# Editing a minibinder against a WYL domain-containing protein

The target was a WYL domain-containing protein from Alphaproteobacteria.

Target sequence: MSDPRLKLLEAIAHKKIVAASYNGATIRLAPHLLFQRHGDLFLSALNLSKNWRSEDEKQLGQFKLAGLATLELIDENFTPLPSYEAQPPRSDDVLVLGV

Starting binder sequence: MSEEELLRALERLKIGLGEALEFFEILERSGEDNRRLFRVIYRFYRRMLREAEREVRRSGASREVLEELREVRGLFEELERMYFEYMRKVEESQ

All structures and outcomes here are computed predictions, not measurements of binding.

## Round 1: F23K, R36D, Y45F

In the starting binder, F23 rested against target R5 and L9, R36 hydrogen-bonded to target H14, and Y45 to the backbone of target V96. Replacing them with lysine, aspartate and phenylalanine was predicted to be deleterious. The binder took a different pose, and none of the new residues kept a steady contact. Losing both an aromatic surface and hydrogen-bonding groups probably loosened the original arrangement.

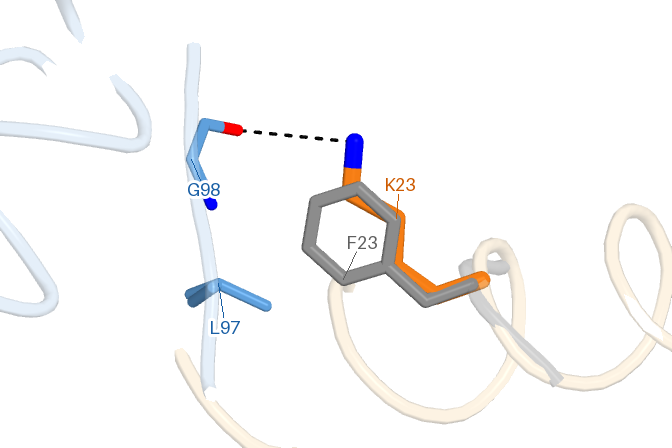
F23K with target L97 and G98, binders superimposed (old side chain gray, new orange, target residues blue). Only one of the repeated predictions is pictured each time, with dashes for its possible hydrogen bonds; the text follows the consensus of the predictions, so the two can differ.

## Round 2: E22Q, F23H, L27P

Binder E22 formed a salt bridge with target R5, beside F23, while L27 touched target L6. The edited design underperformed badly in silico, with no reliable pose. Proline may have disrupted the first helix, although the lost charge and more polar ring could also have contributed.

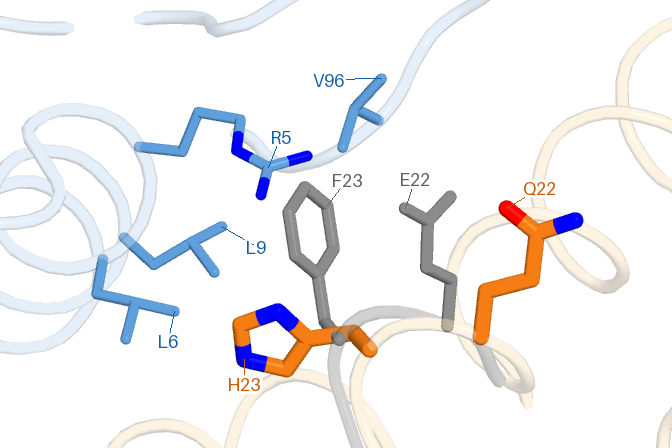
E22Q and F23H with target R5, L6, L9 and V96, binders superimposed.

## Round 3: E22T, R36N, L37Y

These edits replaced the binder's partners for target R5, H14 and L9, respectively. They were expected to hurt severely, and the binder could not be placed with confidence. Threonine and asparagine may have been too short for the old polar contacts, and tyrosine too bulky beside the target helix.

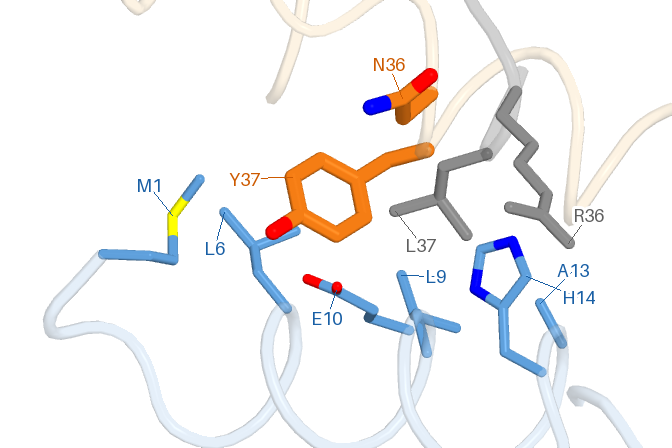
L37Y and R36N with target L9, E10, A13 and H14.

## Round 4: F44Y, Y45F

Binder F44 lay against target L95 and L97, and Y45 bonded to the backbone between them. Moving the hydroxyl from position 45 to 44 was predicted to be strongly deleterious. No dependable pose emerged. Phenylalanine cannot make the side-chain hydrogen bond to target V96, a possible cause, but neither edit was tested alone.

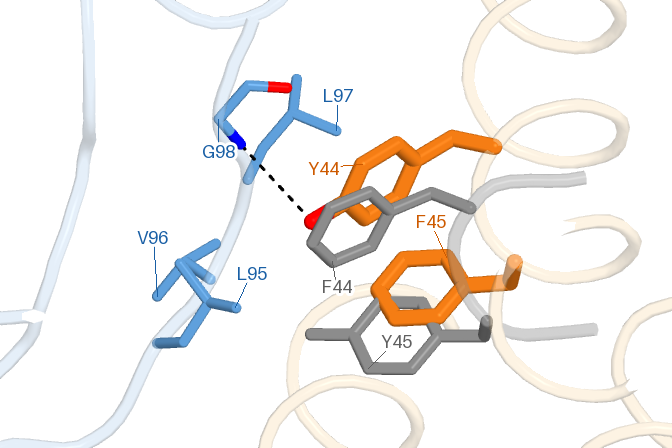
F44Y and Y45F with target L95, V96, L97 and G98.

## Round 5: E32K, F44R, Y45N

Binder E32, in a loop, only grazed target M1, whereas F44 and Y45 held the target strand around V96. This variant fell far below the baseline in silico, and its placement was uncertain. Trading both aromatic rings for polar groups probably suited the strand's leucines poorly.

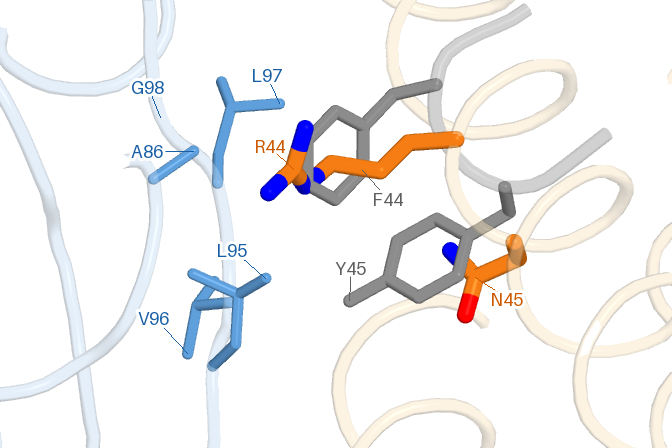
F44R and Y45N with target A86 and L95 through G98.

## Round 6: I26M, L37T

Binder I26 touched target L6, and L37 touched target L9. With methionine and threonine in their places, the design outperformed the start by a wide margin in silico. Both edits entered the baseline.

M26 reached target D3 and R5 as well as L6, and T37 contacted both L9 and A13. Elsewhere, binder I41 gained target L9 and L97, and F23 gained target L34. A flexible side chain at 26 and a smaller one at 37 may have let the helices settle more closely, though their separate contributions were unresolved.

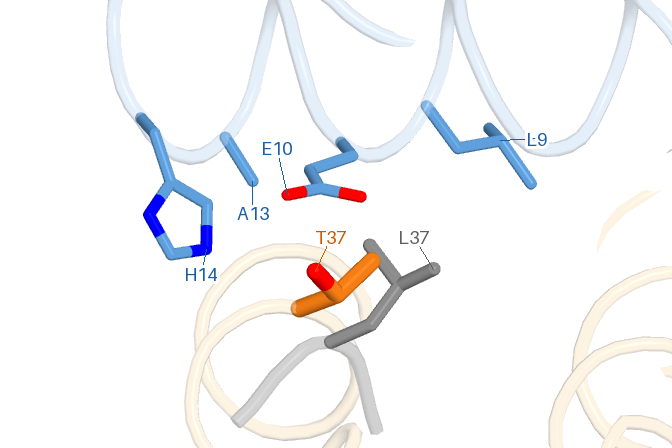
L37T with target L9, E10, A13 and H14.

## Round 7: R8G, E32R, Y45H

Binder R8 had no steady partner, E32 now sat near the like-charged target E10, and Y45 bonded to the target V96 backbone. Together, the edits were predicted to be beneficial, and all were carried forward.

R32 formed a salt bridge with target E10 and leaned on M1. H45 preserved the backbone bond, and G8 made no steady contact. Binder R36 gained a bond to the target A13 backbone and F44 reached target G98, while F23 lost target L34. Turning repulsion into attraction was a plausible explanation, but no variant isolated it.

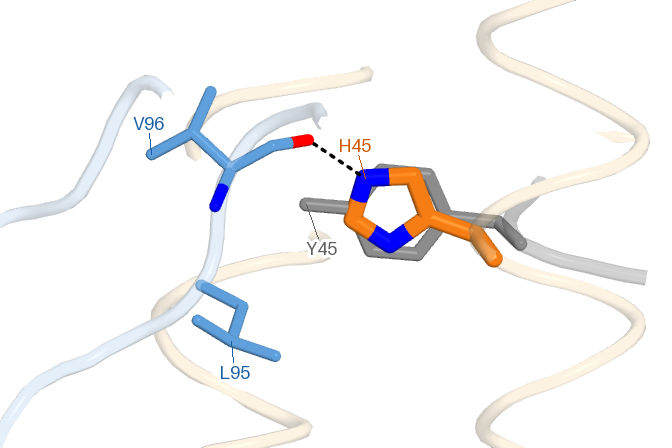
Y45H with target L95 and V96.

## Round 8: N34M, V40A, K89R

Of the replaced binder residues, only V40 had a steady partner, target A13. The edits were predicted to be neutral and were not kept. A40 still touched target A13, M34 reached target M1, and R89 stayed unengaged. Binder R12 added packing against target S91, while R36 switched its hydrogen bond from target A13 to H14. A small nonpolar residue apparently sufficed at 40.

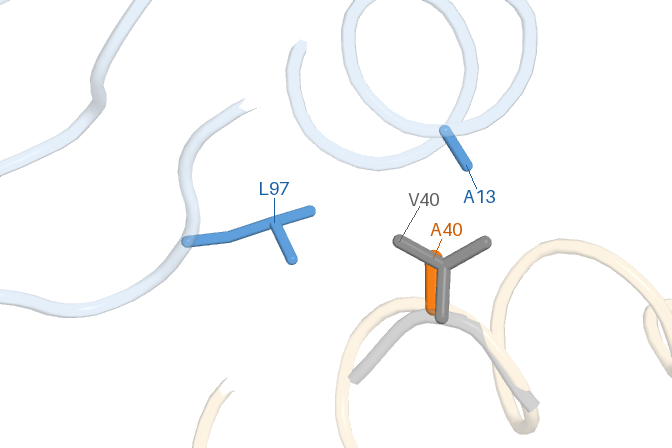
V40A with target A13 and L97.

## Round 9: L7V, E78Q, Q94E

Binder L7, E78 and Q94 had no lasting contact with the target. Editing them made no appreciable difference in silico, so the baseline stood. Their replacements also stayed clear of the target, which likely explained the indifference.

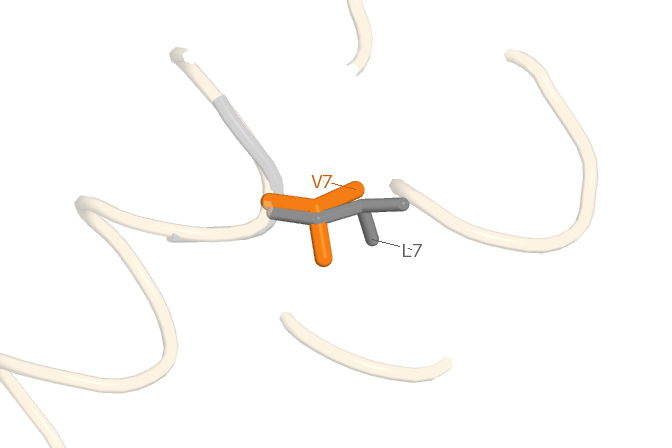
Close-up of L7V, with no target residue near enough to draw.

## Round 10: I15T, L27F, T37A

Binder I15 contacted target V94, L27 contacted target L6, and T37 lay against target L9 and A13. This combination was expected to hurt greatly. Without a trustworthy pose, the cause remained open: positions 15 and 37 may have lost useful packing, or the ring at 27 may have crowded target L6.

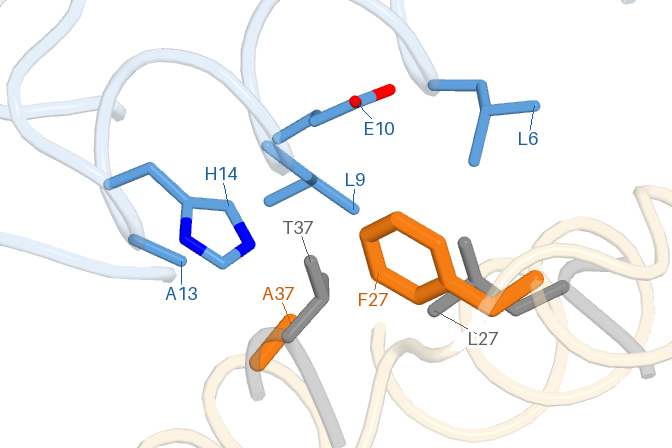
L27F and T37A with target L6, L9, E10, A13 and H14.

## Round 11: F23R, R36K, V40I

Binder F23 covered target R5, L9 and V96. R36 bonded to the target A13 backbone and lay along H14, and V40 also met A13. The variant underperformed sharply in silico and yielded no convincing pose. Arginine at 23 would bring positive charge near target R5 and a hydrophobic patch. Lysine's reduced hydrogen-bonding capacity and isoleucine's added bulk were other possible costs.

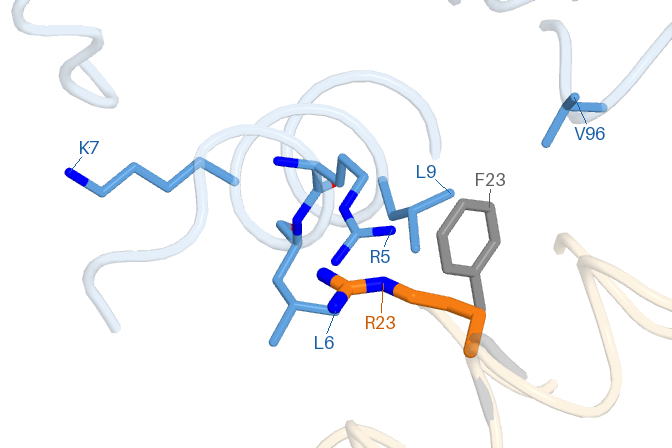
F23R with target R5, L6, L9 and V96, binders superimposed.

## Round 12: M26F, L27A, R32Q

Binder M26 touched target R5 and L6, L27 shared L6, and R32 engaged target M1 and E10. The prediction for these edits was strongly deleterious.

F26 contacted target D3 and L6, and A27 still reached L6, but Q32 had no steady partner. Binder R36 lost its bond to target A13, and F44 lost target G98. The missing salt bridge and altered packing around L6 probably shared responsibility.

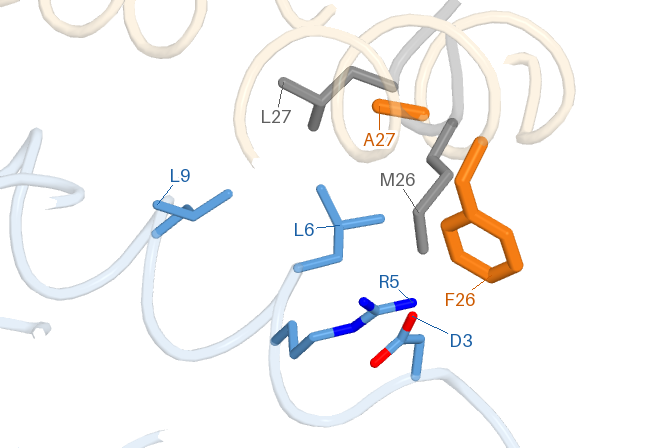
M26F and L27A with target D3, R5, L6 and L9.

## Round 13: R32M, F44R

Binder R32 paired with target E10 and touched M1, while F44 spanned target L95 through G98. Substituting methionine and arginine was expected to hurt substantially.

M32 merely brushed target E10. R44 kept only L95 from the old patch and bonded to the target V99 backbone. Binder V40 gained target L97, but I41 lost target L9 and H45 lost its bond to target V96. The new hydrogen bond evidently could not replace broad aromatic packing and a salt bridge.

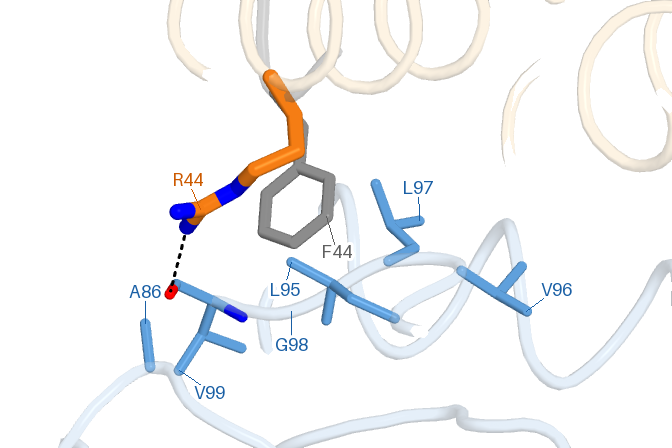
F44R with target A86 and L95 through V99.

## Round 14: E19N, M26A, F44Y

Binder E19 scarcely reached target Q36, M26 met target R5 and L6, and F44 covered target L95 through G98. The variant performed about as well as the baseline in silico and was not adopted.

N19 hydrogen-bonded to target Q36, A26 retained only L6, and Y44 preserved the ring's contacts. Binder V40 gained target L97, while H45 lost its backbone bond. Gains may have offset losses. Tyrosine at 44 was tolerated here, so round 4 may have reflected Y45F or the earlier background.

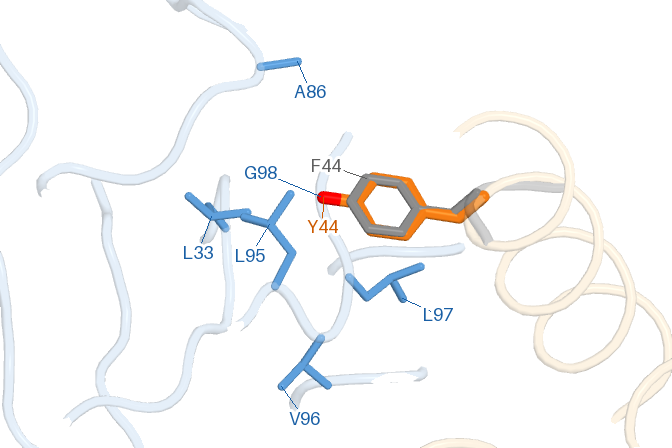
F44Y with target L33, A86 and L95 through G98.

## Round 15: F23H, L27R

Binder F23 and L27 together covered target R5, L6, L9 and V96. Histidine and arginine at these positions were predicted to be highly deleterious. The pose changed, and neither held a steady contact, suggesting that this largely hydrophobic surface needed nonpolar partners.

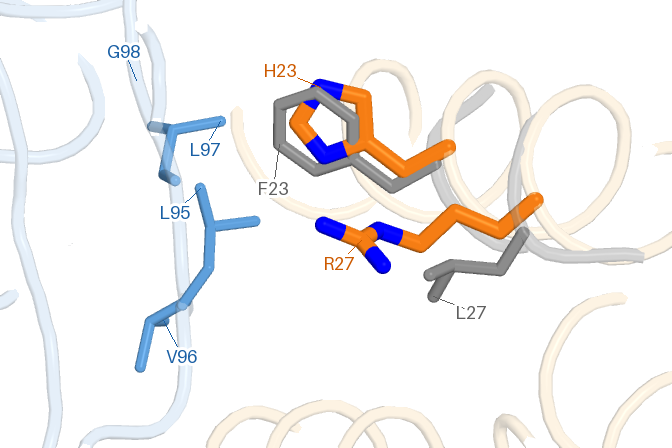
F23H and L27R with target L95 through G98, binders superimposed.

## Round 16: M48Q, L79V

Binder M48 rested on target L95, and L79 had no steady partner. The pair was expected neither to help nor to hurt, and the baseline was retained. Q48 only skimmed target L95 and V79 remained unengaged, suggesting that the contact at 48 was peripheral.

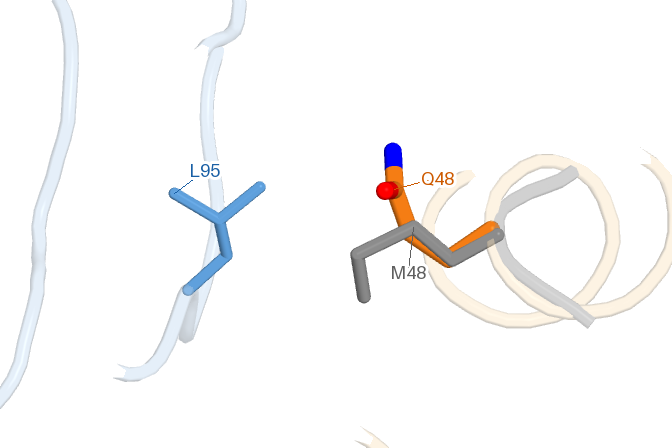
M48Q with target L95.

## The final design

The best design came from round 7 and carried R8G, I26M, E32R, L37T and Y45H. It far outperformed the start in silico, with a confidently predicted interface.

Final binder sequence: MSEEELLGALERLKIGLGEALEFFEMLERSGRDNRRTFRVIYRFHRRMLREAEREVRRSGASREVLEELREVRGLFEELERMYFEYMRKVEESQ

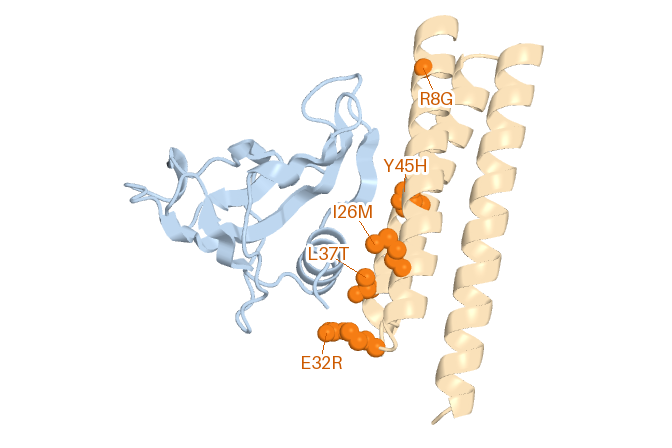
The final complex, with target pale blue, binder pale orange and side chains that differ from the start as orange spheres.

## What the predictions favored

The predictions favored nonpolar coverage of the target helix around L6, L9 and A13 and the strand around V94 to G98. On the binder, this meant F23, L27 and an aromatic ring at 44, supported by I15, M26 and I41. Compact residues suited the area by target A13: threonine at 37, and valine or alanine at 40.

Favored polar contacts were binder R32 with target E10, R36 with target A13 or H14, and R12 with the target S91 backbone. Histidine or tyrosine at 45 could bond to the target V96 backbone, although round 14 lost that bond without a net cost. Positions 26 and 48 showed some tolerance.

The predictions argued against polar or charged residues at 23, arginine at 44, and replacing L27, R32 or R36. Because edits always came in groups, these preferences remained inferences about the individual positions.